Mutational analysis of a nanobody against a Deinococcus NTF2 family protein

The surface that the nanobody covers on its target, a nuclear transport factor 2 (NTF2) family protein from Deinococcus, spans helix, strand and loop segments and mixes charged, polar and nonpolar side chains. All structures and effects described here come from calculation, and none has been checked by experiment.

Target sequence: MIEQLIQVYFDGLYTSDPQKLSRVFHPQAHYITPSQGDFLQLSLQAYLQRVSQRTSLEGSGFIRTDHIEQIELLTEDTALAVVKCSLPGRHFTDLLALVKTEGRWTIVSKVFHWEPLPDSERMTP

Starting nanobody: QVQLQESGGGLVQAGGSLRLSCAASGSISGTWILTWYRQAPGKQREWVATMLSDGTTEYASSVEGRFTLSRDNAKNTVYLQMNSLKPEDTAVYYCNLEDRGDFYWGQGTQVTVSS

Co-folded model of the target and the binder:
Amino acid sequence: MIEQLIQVYFDGLYTSDPQKLSRVFHPQAHYITPSQGDFLQLSLQAYLQRVSQRTSLEGSGFIRTDHIEQIELLTEDTALAVVKCSLPGRHFTDLLALVKTEGRWTIVSKVFHWEPLPDSERMTP
Amino acid sequence: QVQLQESGGGLVQAGGSLRLSCAASGSISGTWILTWYRQAPGKQREWVATMLSDGTTEYASSVEGRFTLSRDNAKNTVYLQMNSLKPEDTAVYYCNLEDRGDFYWGQGTQVTVSS
Repeated sequence: MIEQLIQVYFDGLYTSDPQKLSRVFHPQAHYITPSQGDFLQLSLQAYLQRVSQRTSLEGSGFIRTDHIEQIELLTEDTALAVVKCSLPGRHFTDLLALVKTEGRWTIVSKVFHWEPLPDSERMTP
Repeated sequence: QVQLQESGGGLVQAGGSLRLSCAASGSISGTWILTWYRQAPGKQREWVATMLSDGTTEYASSVEGRFTLSRDNAKNTVYLQMNSLKPEDTAVYYCNLEDRGDFYWGQGTQVTVSS
């Protein structure tokens, strides 16, 4: 199920676990963002390396806001999803392209935008 | 290439304060993310606080209200003001800079809080 695959994707981000992410992405997947003046394009391997530089947010008190906005099945083997998630200080909107091969769904493209956390200036010591 | 220089660690009594600095040299874009992590002996490294280049900040629950991020853009330096320190805050503190798809790490600075 695409929903279950996306839940593993969210868990992989929250726990900074490249093994979880590698299970949901196609090996040839692309990672692209033009967010906040950055333009970044990574292969899956480079993306997973980037994830490995972070630390799990489990136990930190960070509040997860991840959820699925939309899933659209275009054909029996192609789909799109729009999802929301967060990392410290950043809110993400991800456009995910998915394909089904050999009975298995994988993400083949992650295109996303992130923006700073609203009201960050009101988080005082 | 970017280089990070950490400073400000040391020994302090519980209830005291320290200010850590993370100074960056080299070419940095206008969109960077700076994160403080810490690692106590025998424990996993944990997230402490994050600052974005636009001034956005977020803190781990264990430090919120006691630690404050600030910056001096002229010096390319981010500060972590640590107040009301507890023995549980004892750790090596690392700064990490994410810029243009690359990650840079400081060498770490030891903070020791005695009871």

Numbering is sequential along each chain, without an antibody scheme, and residues belong to the nanobody unless assigned to the target. Initially, I33 in the first binding loop (CDR1) rests on target R90 and W114, while L52 in CDR2 meets target G89, R90 and P116. In CDR3, E98 forms salt bridges with target R50 and R54, and F103 lies against the same arginines. Each trial modifies the parent sequence, the best design up to that point.

Trial 1, I33D+E58A, is predicted to bind more tightly and becomes the parent sequence. D33 exchanges nonpolar contact with target R90 and W114 for a salt bridge to R90. In CDR2, A58 rests on target P88, whereas the glutamate touched target F62 and hydrogen-bonded to the G89 backbone. Both pairings are chemically reasonable, but their contributions cannot be separated.

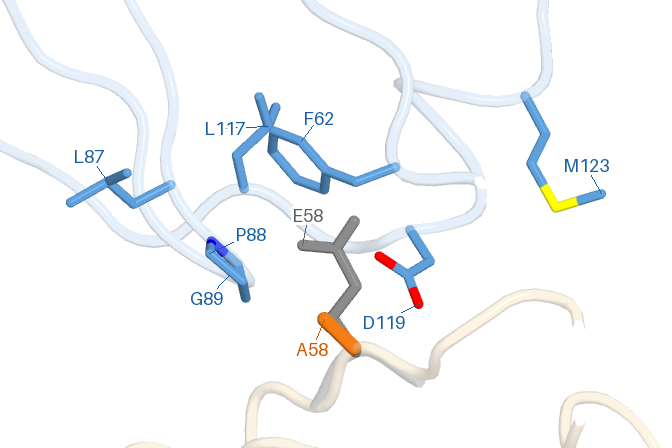
E58A is shown with the old side chain in gray, the new one in orange, and target residues including F62, P88 and G89 in blue. Throughout, dashed lines are the polar contacts of just the one model drawn; some don't hold up in repeat predictions, and the text doesn't count them.

With G101F in trial 2, predicted affinity increases, and the mutation is carried forward. Like the glycine, this CDR3 phenylalanine only grazes target R50, so its own contacts explain little. The benefit may be indirect: T31 gains hydrogen bonds to target D38, and the D99 backbone gains one to target R50, although Y59 loses its bond to target D119 and E98 a salt bridge to target R90.

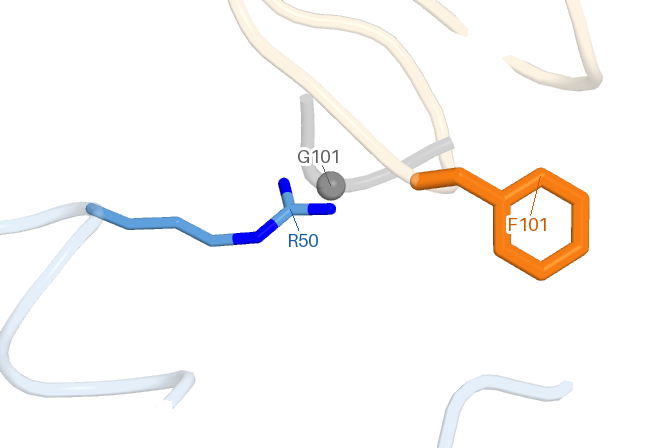
G101F appears beside target R50, with the old binder overlaid on the new pose.

Trial 3 introduces E98Y, which is strongly disfavored by the calculation. The glutamate pairs with target R50 and R54, whereas the variant cannot be placed reliably. A bulky, neutral ring is presumably a poor substitute for a carboxylate between two positive charges.

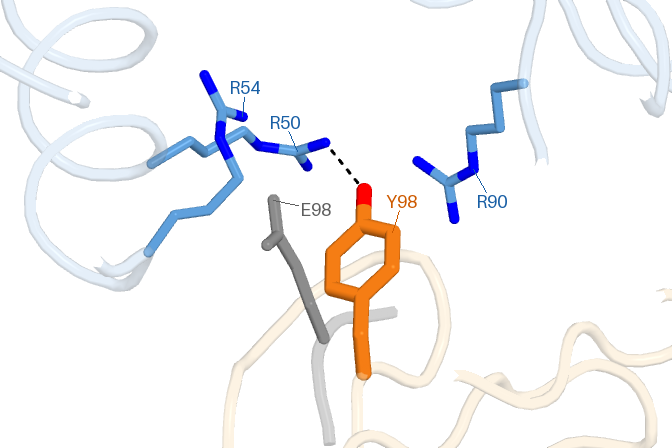
E98Y is shown with target R50, R54 and R90.

E98D+F103K, in trial 4, is predicted to bind far worse, and no dependable complex emerges. Aspartate keeps the charge but may be too short to bridge the target arginines. Lysine replaces a ring lying against target Q49 and Q53, adding positive charge near an already basic patch. Either could be responsible.

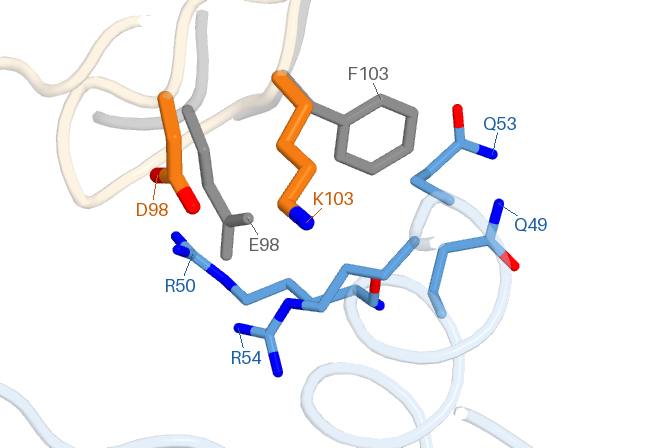
E98D+F103K is overlaid on the parent pose near target Q49, R50, Q53 and R54.

In trial 5, L52R+D54A+Y59I+F101W is expected to reduce affinity greatly. In the parent, L52 contacts target G89, R90 and W114, D54 touches target P116, and the other two sites make only marginal contact. The variant's placement is uncertain, but repulsion between R52 and target R90 is one possible cause.

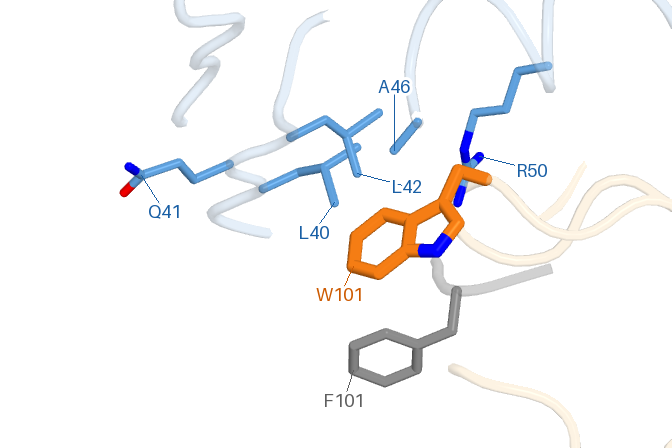
F101W is overlaid on the parent pose near target L40, L42 and R50.

Trial 6 combines L52W+T56K+R100D+F103Y, and predicted affinity decreases sharply. No reliable arrangement is found. R100D puts an acid where arginine formed a salt bridge with target D38, while the larger residues at 52 and 56 may crowd target G89. The effect of adding a hydroxyl to F103 is unresolved.

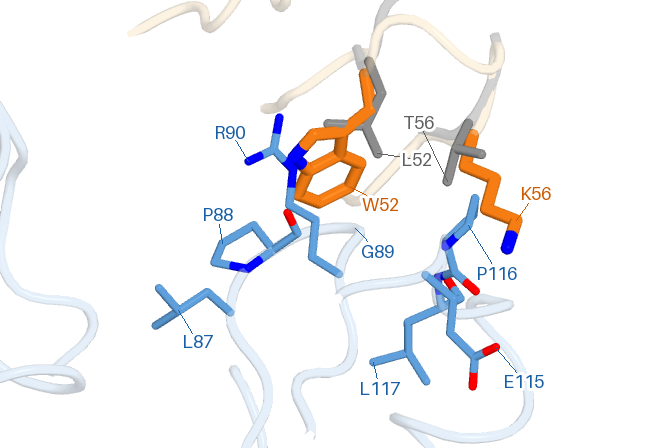
L52W+T56K is overlaid on the parent pose near target G89, R90 and P116.

G30S+A58G+Y59D+R100E, in trial 7, is predicted to bind much more weakly, with no well-defined binding geometry. Charge is again reversed beside target D38, and glycine removes the methyl group resting on target P88. G30 and Y59 have little contact to lose, though their mutations could also contribute.

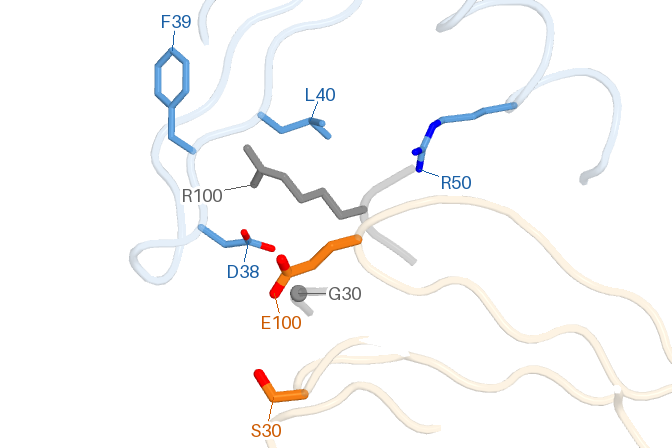
G30S+R100E is overlaid on the parent pose near target D38, F39, L40 and R50.

Trial 8, L52A+A58W+E98Q+F101W, is heavily disfavored by the calculation and yields no trustworthy structure. Neutral glutamine cannot preserve the salt bridges of E98. Alanine also removes much of the nonpolar surface at 52, and tryptophan at 58 may be too large beside target P88.

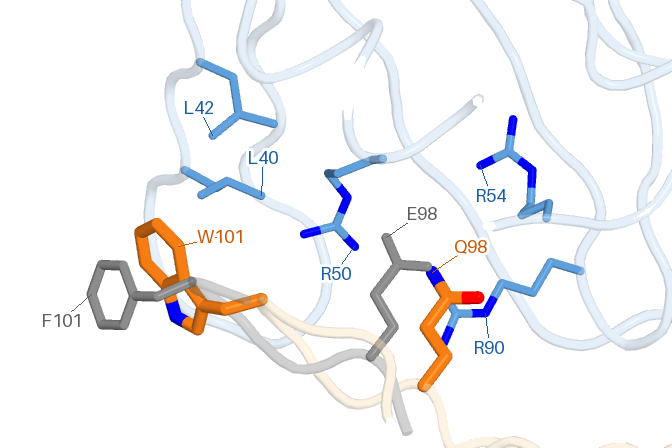
E98Q+F101W is shown with target L40, L42, R50, R54 and R90.

Trial 9 tests E98T alone, and predicted affinity decreases steeply. The variant has no convincing placement, and short, neutral threonine cannot form salt bridges with target R50 and R54. Since both a small and a large replacement are costly, loss of the carboxylate is a likelier explanation than crowding alone.

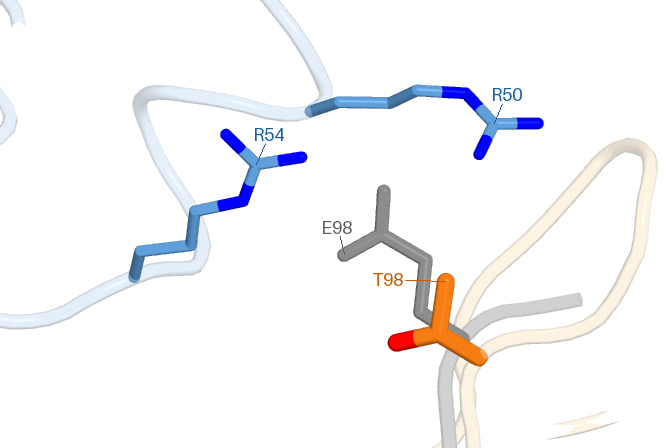
E98T is overlaid on the parent pose beside target R50 and R54.

Trial 10 applies T31I+D33I+D99R+F101W to the parent sequence from trial 2; the variant is predicted to bind better and replaces it. I31 trades hydrogen bonds with target D38 for contact with target Q36 and W114. The restored I33 again lies against target R90 and W114, and E98 takes over the salt bridge to R90. R99 has no persistent partner, and the backbone bond to target R50 now comes from W101, which also contacts target T33, Q36 and L40. Broader nonpolar coverage plausibly helps, but no single mutation can be credited. F101W also occurs in trials 5 and 8, showing that a rejected combination need not rule out each component.

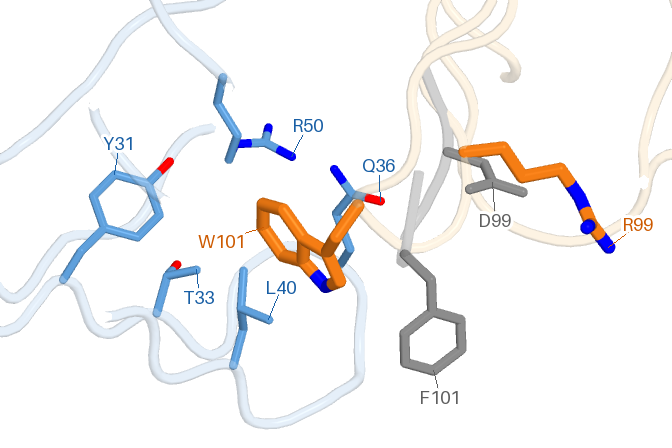
D99R+F101W appears near target T33, Q36, L40 and R50, with the old binder overlaid on the new pose.

With T57S+Y59R in trial 11, predicted affinity is essentially unchanged, and the parent sequence is kept. Position 57 loses its hydrogen bond to target D119, while position 59, previously just brushing target R122, gains a salt bridge to that aspartate. The two effects may cancel.

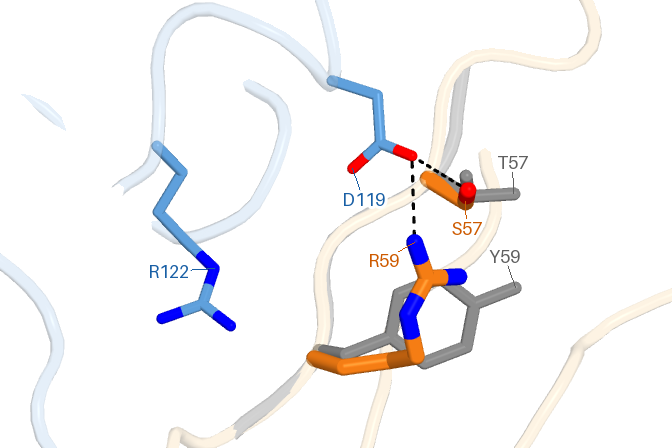
T57S+Y59R is shown with target D119 and R122.

Trial 12, I31H+D54F+T56L+T57W, is predicted to bind far more weakly. H31 hydrogen-bonds to target Q36 but leaves target W114, W57 gives up the bond to target D119, and W101 loses contact with target Q36. Meanwhile, F54 reaches target W114, and L56 shifts from target G89 to P116, L117 and D119. The new contacts apparently fail to compensate, although these exchanges do not clearly explain so large a decline.

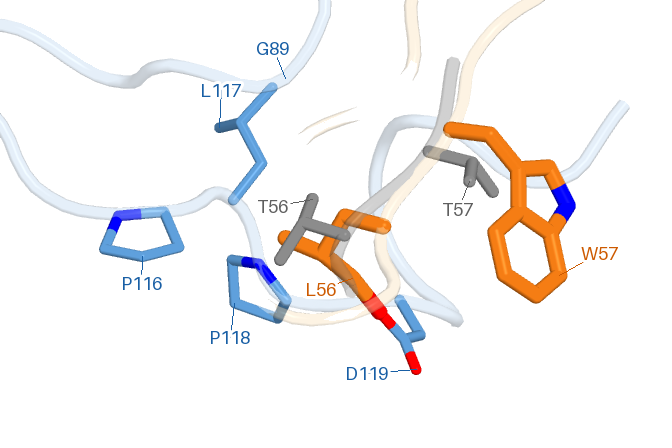
T56L+T57W is shown with target G89, P116, L117 and D119.

In trial 13, I31K+A58V+E98I+R100P is expected to reduce affinity severely, and the variant's orientation remains unresolved. Isoleucine at 98 forfeits the salt bridges to target R50, R54 and R90, which may suffice as an explanation. Lysine beside target W114, valine against target P88 and a backbone-restricting proline in CDR3 could add to the cost.

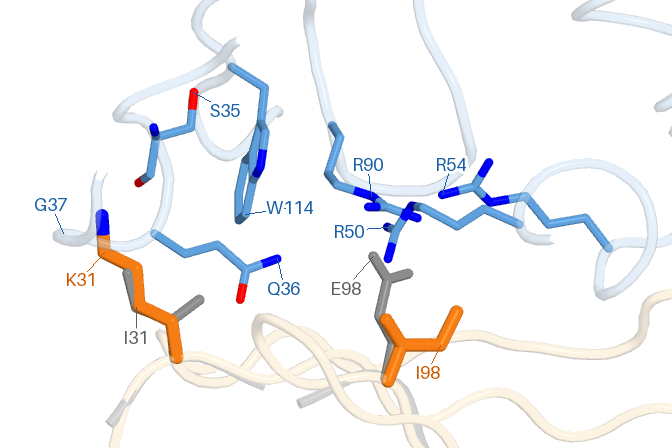
I31K+E98I is overlaid on the parent pose near target Q36, R50, R54, R90 and W114.

T50I+L52Q+W101N+F103Y, in trial 14, is predicted to bind much worse, without a credible model of the complex. Polar amides replace the leucine against target G89, W114 and P116 and the tryptophan against target T33, Q36 and L40. Lost nonpolar contact is a reasonable inference, though the mutations at 50 and 103 may also matter.

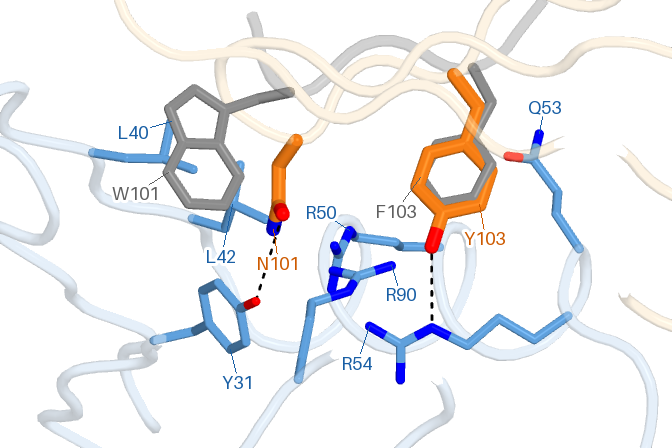
W101N+F103Y is shown with target L40, R50, Q53 and R54.

Trial 15 introduces I31Y, which is disfavored by the calculation. Tyrosine touches target Q36 and W114 just as isoleucine does, but W101 loses its contact with Q36. The larger ring may disturb how CDR1 and CDR3 share this target residue.

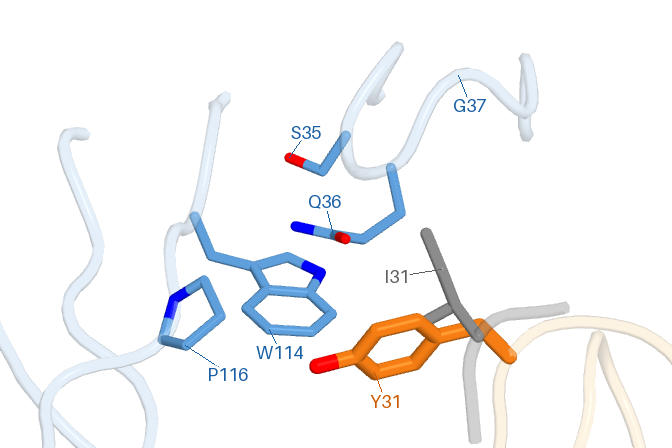
I31Y is shown with target Q36, W114 and P116.

With R100T in trial 16, predicted affinity decreases. Arginine only skims target Q36, whereas threonine contacts target S35 and L40 and makes a backbone hydrogen bond to target R50. However, W101 loses its own bond to that arginine and its contacts with target T33 and Q36. Position 100 seems to gain at its neighbor's expense.

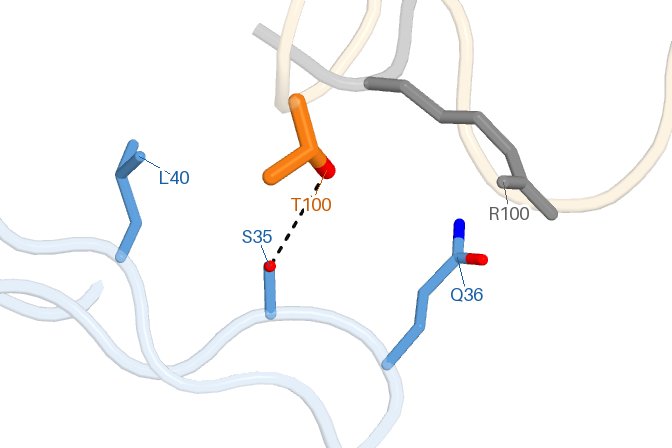
R100T is shown with target S35, Q36 and L40.

The best design overall is that of trial 10, which differs from the start by T31I+E58A+D99R+G101W. It is predicted to bind far better than the starting nanobody, with moderate confidence in the modelled interface.

Final nanobody: QVQLQESGGGLVQAGGSLRLSCAASGSISGIWILTWYRQAPGKQREWVATMLSDGTTAYASSVEGRFTLSRDNAKNTVYLQMNSLKPEDTAVYYCNLERRWDFYWGQGTQVTVSS

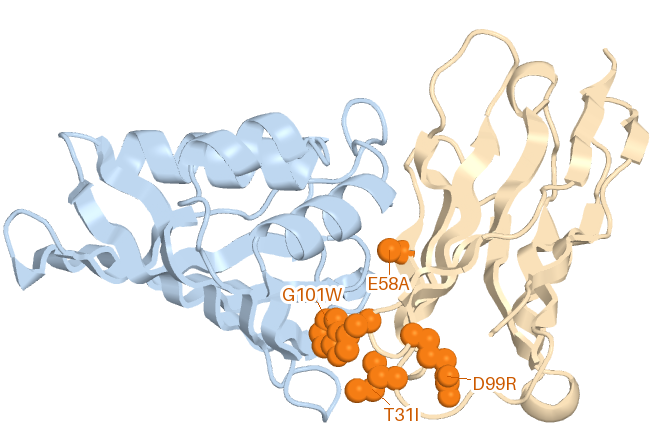
The final complex shows the target in pale blue, the nanobody in pale orange, and side chains that differ from the start as orange spheres.

The predictions most clearly favor glutamate at 98, facing target R50, R54 and R90. Around it, they favor isoleucines at 31 and 33 and leucine at 52 against target W114, alanine at 58 against target P88, tryptophan at 101 against target T33, Q36 and L40, and phenylalanine at 103 along target R50, Q53 and R54. Most of these preferences rest on combined mutations. Framework residues Y37, R45, W47, S61 and W105, which no trial varies, complete the interface along target Q53 to F62, while target D119 accepts a partner at either 57 or 59. The calculations argue against replacing E98, placing tyrosine at 31 or threonine at 100, and, less conclusively, exchanging L52 or loading CDR2 with bulky residues. New contacts appear unhelpful when they come at the expense of those made by W101.